Biochemist: The target is the regulatory chain of bacterial aspartate carbamoyltransferase: MTSANMLLIPKIENGIVIDHIPAGLGSEILHILSCHPELAGTPITFGLNYQSRRLGRKDLIKLQITDLPPRFLSHLSIIAPGVTVKCIKDFKVDRKIVLDPPEIIEGILTCPNPNCVTNFERHVKTSFHCMEKSPISFRCNFCERLFAVDELEPTLQPREPA

The starting design is a 73-residue minibinder: GEVVDLKPHIELLYDILRIFPGVQYIDPPLYDKNGKRLVIEILKTEYVDGKLKIELNVLDAETGEVVESQTIN

Structure prediction before any mutation:
Amino acid sequence: MTSANMLLIPKIENGIVIDHIPAGLGSEILHILSCHPELAGTPITFGLNYQSRRLGRKDLIKLQITDLPPRFLSHLSIIAPGVTVKCIKDFKVDRKIVLDPPEIIEGILTCPNPNCVTNFERHVKTSFHCMEKSPISFRCNFCERLFAVDELEPTLQPREPA
Amino acid sequence: GEVVDLKPHIELLYDILRIFPGVQYIDPPLYDKNGKRLVIEILKTEYVDGKLKIELNVLDAETGEVVESQTIN
Repeated sequence: MTSANMLLIPKIENGIVIDHIPAGLGSEILHILSCHPELAGTPITFGLNYQSRRLGRKDLIKLQITDLPPRFLSHLSIIAPGVTVKCIKDFKVDRKIVLDPPEIIEGILTCPNPNCVTNFERHVKTSFHCMEKSPISFRCNFCERLFAVDELEPTLQPREPA
Repeated sequence: GEVVDLKPHIELLYDILRIFPGVQYIDPPLYDKNGKRLVIEILKTEYVDGKLKIELNVLDAETGEVVESQTIN
């Protein structure tokens, strides 16, 4: 017998659902969440390997919080484009966005070029321009080098630098 | 008889809870013998002698009723 009910766990009354996470990526998103101390103590449900029409299989994260920090959303949009963020009010979807990298990303990445001025000047915040979306690449607006997501992911800073 | 076998999921639980010990609910595909969907509720995590000790409930996913409680050490 086939039994595939992805919505049997308690529904959240008010909160955020991060949906359409490619299966296996959910733990990386959870790791990013753990780097944001304002989210510590937030009740989280972690659903794994749900059936998905779009992806075949997906992960899902429910958070009992009204809003996600903008820095976390920027972080997530870089590593998990195509993921859906749903805002739930009174057990209903109030708002839904599909994550896409912003055209310009400031202050959350470090340039992988060790000779970039942004790695020597404390007051200079990094700035990257999103160049292509298939595959996604980024140009540093200071040294003008191009980088792939996998070169930039290790440089993500979930908090402001000291 | 009614004990839910968590052995296939133990490493997954460790992986998740090492990353974020505050996770309260984990929904892997978990079913009882009759095909009823179950959910794991994390009650407490703590490190004991460098190993993660996990206290949990297994819940009926539809009703939220506790089916059983386990400790993983």

How does it sit on the target?

Structural biologist: All structures and binding outcomes here are computed predictions, not measurements. The binder's first strand pairs with a target strand, with binder Gln24, Tyr25 and Asp27 making backbone hydrogen bonds along target Ile44, Phe46 and Leu48. Beside them, binder Leu12, Ile16, Ile19 and Phe20 cover a largely hydrophobic surface spanning that strand and the target helix around Leu30. Each mutation goes into the reference, meaning the best binder so far.

Biochemist: Binder Arg37, on the second strand, grazes target Leu8 and Tyr50. Does the Arg37 to Lys mutant lose or gain predicted affinity?

Structural biologist: Neither, so the reference stays. Lysine finds no lasting partner on the target, which suggests those glancing contacts contribute little here.

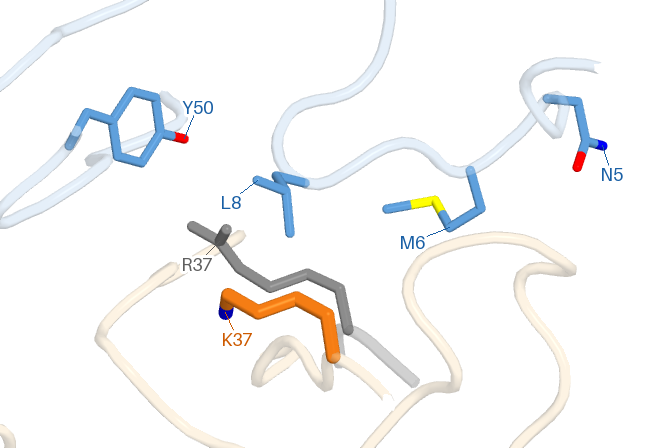
Arg37 to Lys near target Leu8 and Tyr50, with the old side chain gray, the new one orange and target residues blue. Only one of the repeated predictions is pictured each time, with dashes for its possible hydrogen bonds; some don't hold up in repeat predictions, and the text doesn't count them.

Biochemist: Binder Glu62 lies in a loop, without stable target contact. Does Glu62 to Gln help or hurt?

Structural biologist: Neither, in the prediction, and Glu62 stays. Glutamine is equally unengaged, so this charge probably matters little to the interface.

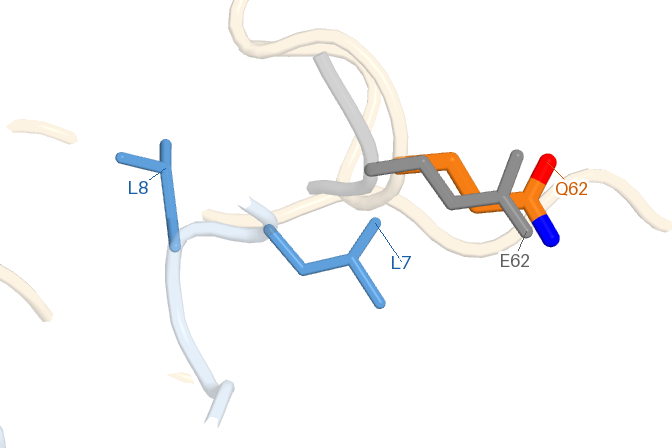
Glu62 to Gln, with target Leu7 and Leu8.

Biochemist: Ile16, in the binder's helix, rests on target Phe46 and Leu48. True or false: Ile16 to Lys would cost some binding.

Structural biologist: True, predicted binding is weaker, and the mutant has no reliable placement. Burying a charge against those hydrophobic side chains is the likely penalty.

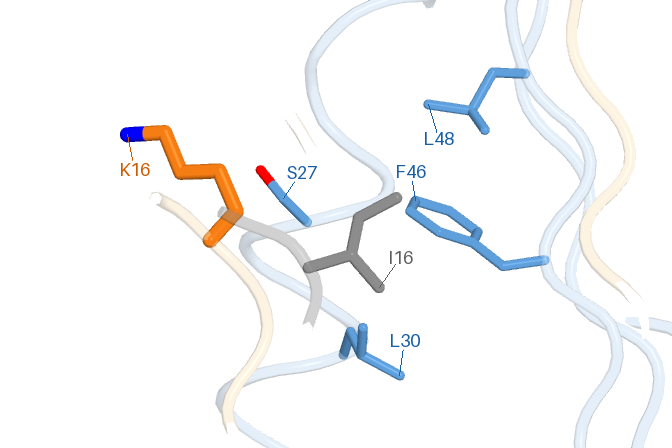
Ile16 to Lys, laid onto the reference pose near target Phe46 and Leu48.

Biochemist: On the binder's second strand, Gly35 has no regular target partner, while Arg37 skims target Leu8 and Tyr50. If I introduce Gly35 to Ala and Arg37 to Ala, does binding go down?

Structural biologist: Yes, it is predicted to drop, and no dependable pose emerges. Losing either glycine's backbone freedom or the long, positive side chain could be responsible.

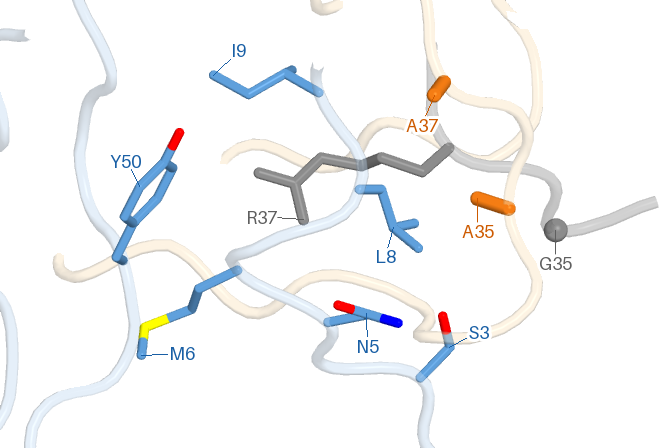
Gly35 to Ala and Arg37 to Ala, overlaid on the reference pose near target Met6, Leu8 and Tyr50.

Biochemist: Binder Val39, on the second strand, and Ala61, in a loop, both touch target Ile9. Would Val39 to Met with Ala61 to Leu compromise the hold?

Structural biologist: Unlikely; the modelled hold stays about the same, and neither is kept. Met39 meets target Pro10 and Leu61 stays against Ile9. Binder Val23 gains target Ile44 while binder Pro29 leaves target Asn49, so the extra bulk seems merely to trade contacts.

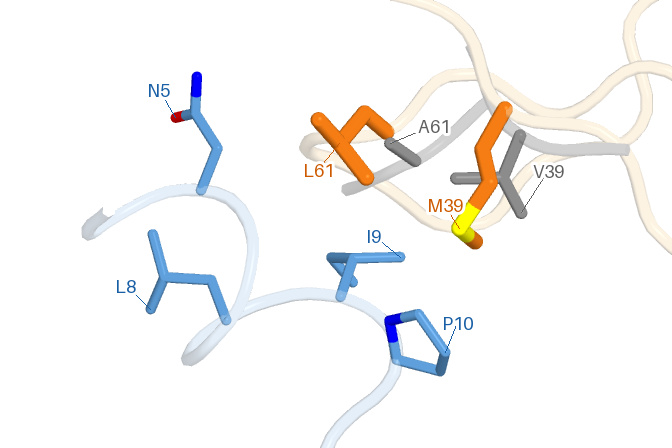
Val39 to Met and Ala61 to Leu beside target Ile9 and Pro10.

Biochemist: Pro28, on the binder's first strand, brushes target Leu48. Is binding worse or better with Pro28 to Lys?

Structural biologist: Better, as computed, and this becomes the reference. Lysine also only brushes Leu48. Binder Val23 again gains target Ile44 and binder Pro29 loses target Asn49, but that trade brings no benefit in the previous mutant, so contacts don't explain the gain. Perhaps removing proline relaxes the strand.

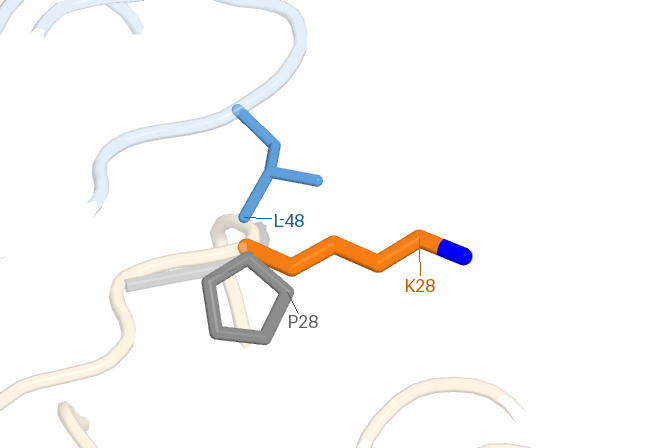
Pro28 to Lys beside target Leu48.

Biochemist: In this reference, binder Arg37 hydrogen-bonds to the backbone of target Ser3 and Met6. Does Arg37 to Met lose or gain affinity?

Structural biologist: It loses a great deal of predicted affinity and cannot be placed with confidence. Methionine's side chain lacks both the positive charge and the hydrogen-bond donors of arginine and lysine, which may be why.

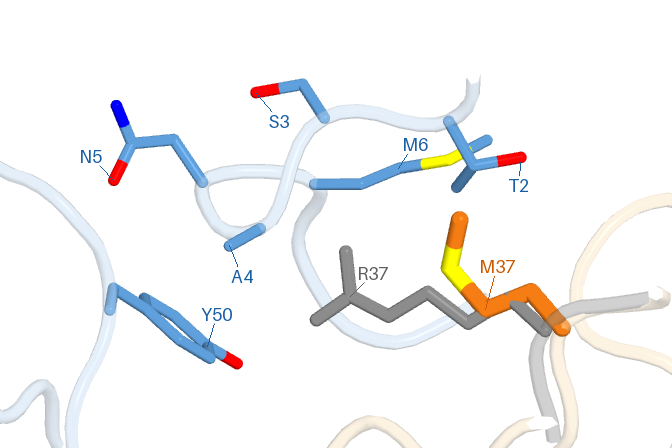
Arg37 to Met, superimposed on the reference pose near target Ser3 and Met6.

Biochemist: Ile19, in the binder's helix, lies against target Leu30 and His31. Does Ile19 to Glu help or hurt?

Structural biologist: It hurts predicted binding. Glutamate scarcely reaches His31, and binder Phe20 gains that histidine while leaving target Leu33, Ala40 and Ile44. A carboxylate probably suits this greasy patch poorly.

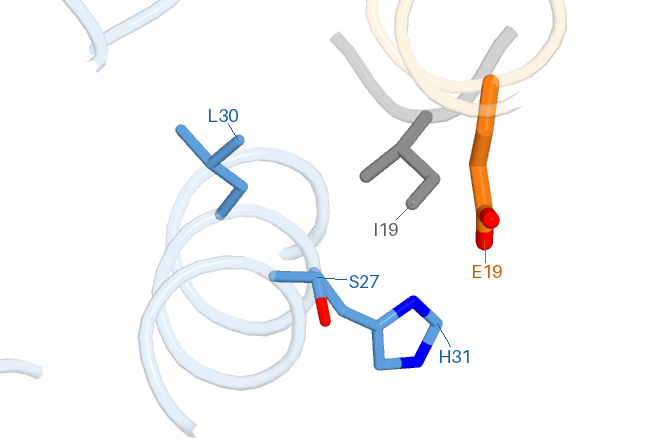
Ile19 to Glu near target Leu30 and His31.

Biochemist: Binder Phe20, just past the helix, contacts target Leu33, Ser34, Ala40 and Ile44. True or false: Phe20 to His would cost some binding.

Structural biologist: False; it gains predicted binding, and His20 joins Lys28 in the reference. Histidine exchanges target Ala40 for Leu30 and keeps the other contacts. A smaller, more polar ring may fit better between the target's helix and strand.

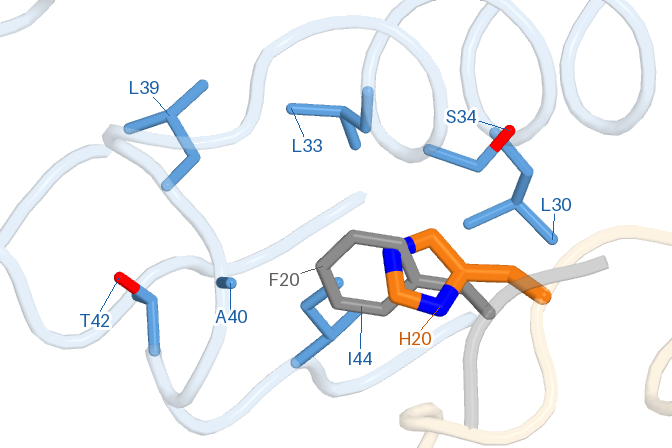
Phe20 to His among target Leu30, Leu33, Ser34 and Ile44.

Biochemist: Binder Ile19 still meets target Leu30 and His31, while Gly22, in the following loop, has no steady partner. With Ile19 to Leu and Gly22 to Asn, does binding go down?

Structural biologist: Yes, computed binding drops. Asn22 touches target Gly41 and Ile44 and hydrogen-bonds to the backbone of Thr42 and Ile44. However, Leu19 disengages, and binder His20 gives up target Leu33, Ser34 and Ile44 for His31. The lost packing may outweigh the new bonds, though neither mutation can be blamed alone.

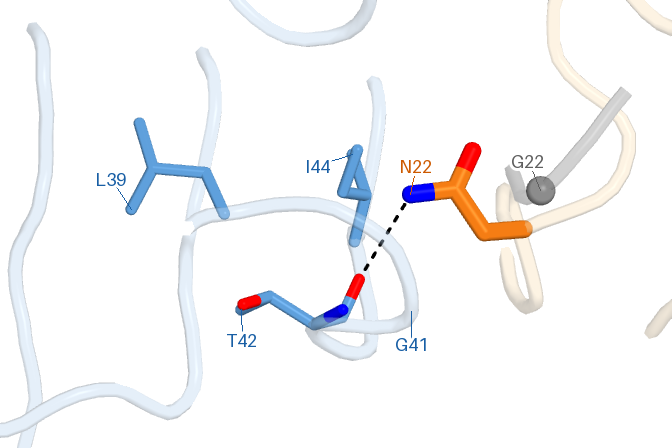
Gly22 to Asn near target Gly41, Thr42 and Ile44.

Biochemist: Lys51, on the binder's third strand, makes no lasting target contact. Would Lys51 to Arg compromise the hold?

Structural biologist: Unlikely; the expected hold is about the same, and Lys51 stays. Arginine keeps the charge and is also clear of the target, presumably leaving the interface undisturbed.

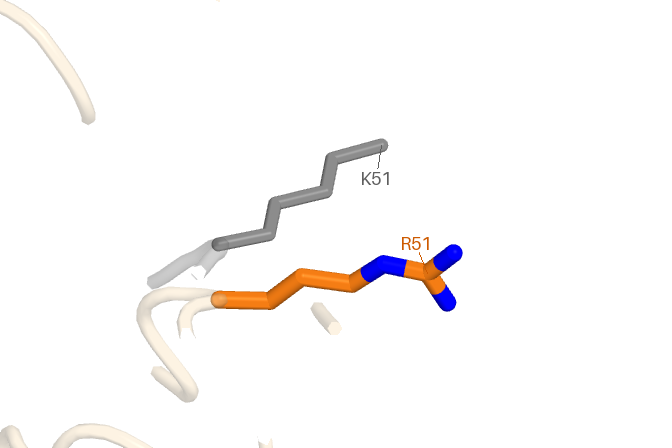
Lys51 to Arg, with no target residue near enough to draw.

Biochemist: Binder Asp27 pairs with the backbone of target Phe46 and Leu48, and both touches and hydrogen-bonds to Tyr50. Binder Ala61 now just grazes target Ile9. Is binding worse or better with Asp27 to Glu plus Ala61 to Val?

Structural biologist: Far worse, in the prediction. Glu27 keeps those bonds and adds target Thr45, Val61 rests on target Ile9, and binder Pro29 loses target Tyr50. That hardly explains so large a drop. Since an earlier mutant tolerates leucine at 61, I suspect glutamate's extra length, but it isn't isolated.

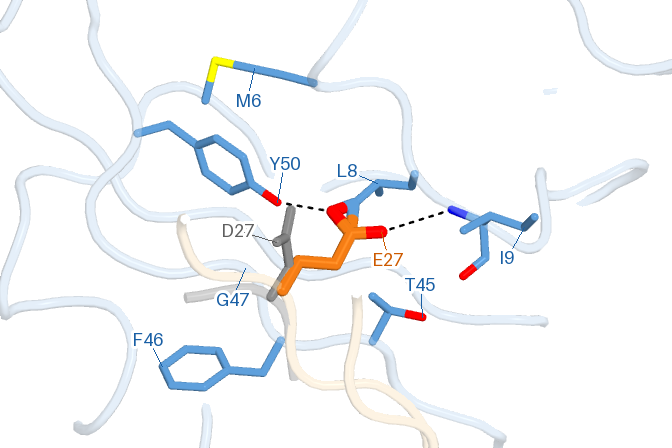
Asp27 to Glu near target Thr45, Phe46 and Tyr50.

Biochemist: Tyr25, on the binder's first strand, pairs with target Ile44 and Phe46 and leans on Thr45. Does Tyr25 to Leu lose or gain affinity?

Structural biologist: It loses predicted affinity. Leucine retains those contacts and adds target Pro10, so they offer no explanation. Tyrosine's flat ring or greater preference for strands may matter.

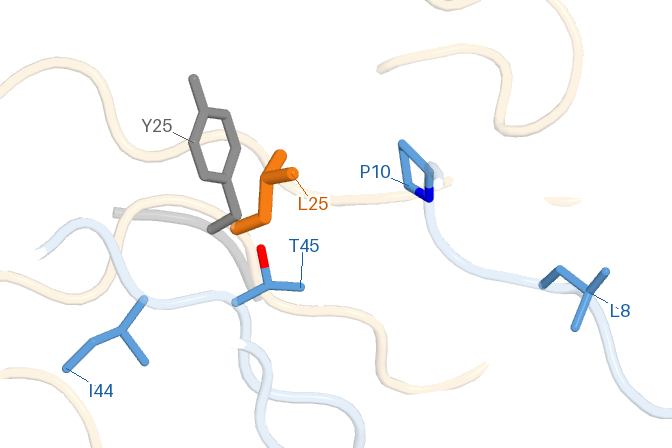
Tyr25 to Leu beside target Pro10, Ile44 and Thr45.

Biochemist: Back to binder Asp27, bonded to target Phe46, Leu48 and Tyr50. Does Asp27 to Tyr help or hurt?

Structural biologist: It hurts modelled binding badly. Tyrosine keeps the strand pairing, touches target Leu8, Ile9 and Tyr50, and bonds to Leu8's backbone. The hydrogen bond to Tyr50 disappears, binder Gln24 leaves target Pro43, and binder Pro29 again leaves Tyr50. The glutamate mutant keeps that bond and also suffers, so size may be the shared problem.

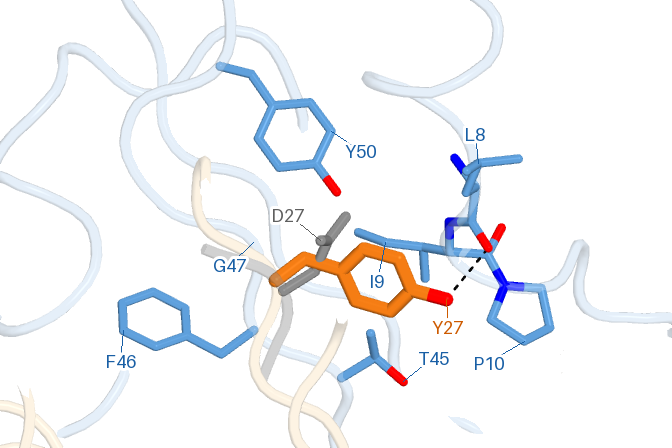
Asp27 to Tyr among target Leu8, Ile9 and Tyr50.

Biochemist: Binder Val39 sits against target Ile9, while Leu59, on the binder's third strand, has no stable target contact. If I introduce Val39 to Asn and Leu59 to Gln, does binding go down?

Structural biologist: Yes, it is predicted to fall sharply. Asn39 only skims target Leu8 and Pro10, and Gln59 stays unengaged. Polar replacements might weaken hydrophobic packing or the binder's own sheet; their shares can't be separated.

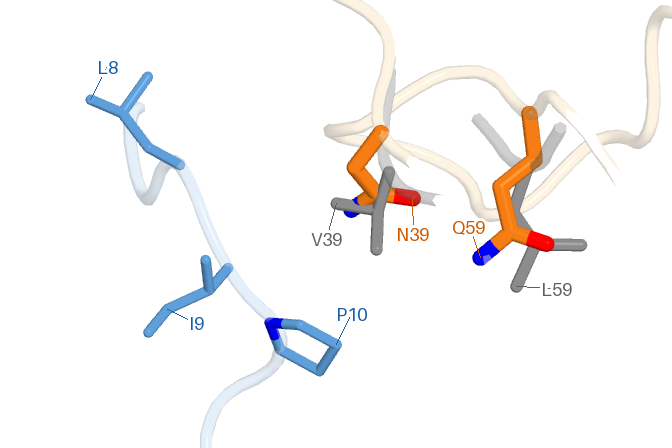
Val39 to Asn and Leu59 to Gln, with target Leu8, Ile9 and Pro10.

Biochemist: Pro29, on the binder's first strand, touches target Tyr50, and Glu41, on its second, has no steady target partner. Would Pro29 to Trp with Glu41 to Arg compromise the hold?

Structural biologist: Unlikely; the predicted hold tightens, and both enter the reference. Trp29 lies against target Leu7 and Tyr50, and its backbone bonds to Leu48 and Asn49. Arg41 touches target Leu7 and bonds to the backbone of Met6 and Leu7.

The pose shifts too. Binder Gly22, Tyr25 and Ile26 gain target Ile44, Ile9 and Phe46 respectively, while the binder's helix loses packing against target Leu48 and Leu30. Replacing proline frees a backbone NH, plausibly extending the strand pairing, and arginine may secure the target's N-terminal segment. Either or both could supply the gain.

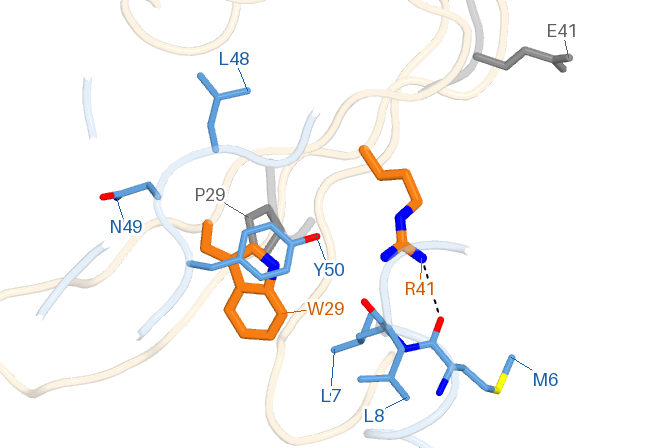
Pro29 to Trp and Glu41 to Arg near target Met6, Leu7, Leu48 and Tyr50.

Biochemist: Binder Glu2, in a loop, has no persistent target contact, whereas Arg41 holds target Met6 and Leu7. Is binding worse or better with Glu2 to Lys and Arg41 to Glu?

Structural biologist: Worse, as modelled. Neither new residue engages the target, and the pose moves again. Binder Ile19 and His20 regain contacts on the target helix, while binder Gly22 and Ile26 lose theirs on the target strand. This suggests Arg41 contributes, although Lys2 could also have an effect.

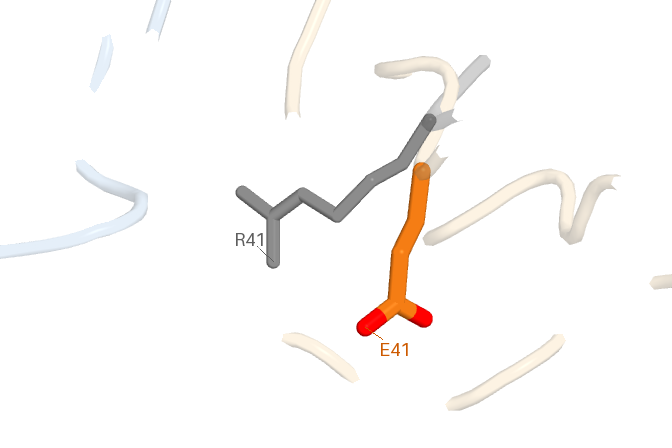
Arg41 to Glu, with the old binder laid onto the new pose and no target residue close enough to draw.

Biochemist: Leu12, in the binder's helix, now only brushes target Leu48. Does Leu12 to Gln lose or gain affinity?

Structural biologist: Neither is predicted, so Leu12 stays. Glutamine touches Leu48 just as lightly, though binder Trp29 loses target Leu7. Position 12 appears peripheral in this pose.

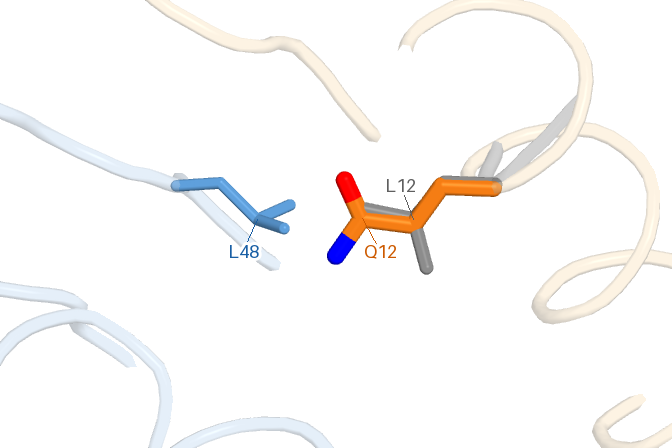
Leu12 to Gln beside target Leu48.

Biochemist: Which design comes out best overall?

Structural biologist: The one carrying Phe20 to His, Pro28 to Lys, Pro29 to Trp and Glu41 to Arg. It is predicted to bind far better than the start, with a confidently modelled interface.

Its sequence is: GEVVDLKPHIELLYDILRIHPGVQYIDKWLYDKNGKRLVIRILKTEYVDGKLKIELNVLDAETGEVVESQTIN

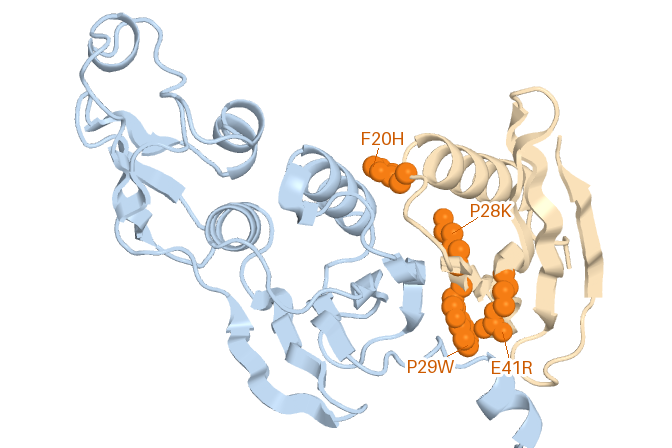
The final complex, with the target pale blue, the binder pale orange and side chains that differ from the start as orange spheres.

Biochemist: So what does this target want from a binder?

Structural biologist: The predictions favor extended backbone pairing, running from binder Gly22 to Tyr31 along target Ile44 to Gln51. On that binder stretch, they prefer aromatic Tyr25 over target Ile9, Pro10 and Thr45, short Asp27 bonded to target Tyr50, and lysine in place of proline at 28. They also favor bulky Trp29 together with the hydrogen-bond donor Arg41, both reaching target Leu7.

Alongside, they favor hydrophobic binder Ile16 against target Phe46 and the compact ring of His20 against target Leu30. The binder also does best keeping isoleucine at 19, a long positive side chain at 37, and a hydrophobic pair at 39 and 59.

They disfavor lysine at 16 or glutamate at 19, where the target surface is hydrophobic. The largest predicted losses come with a bigger side chain at 27, methionine at 37, or polar residues at 39 and 59 together.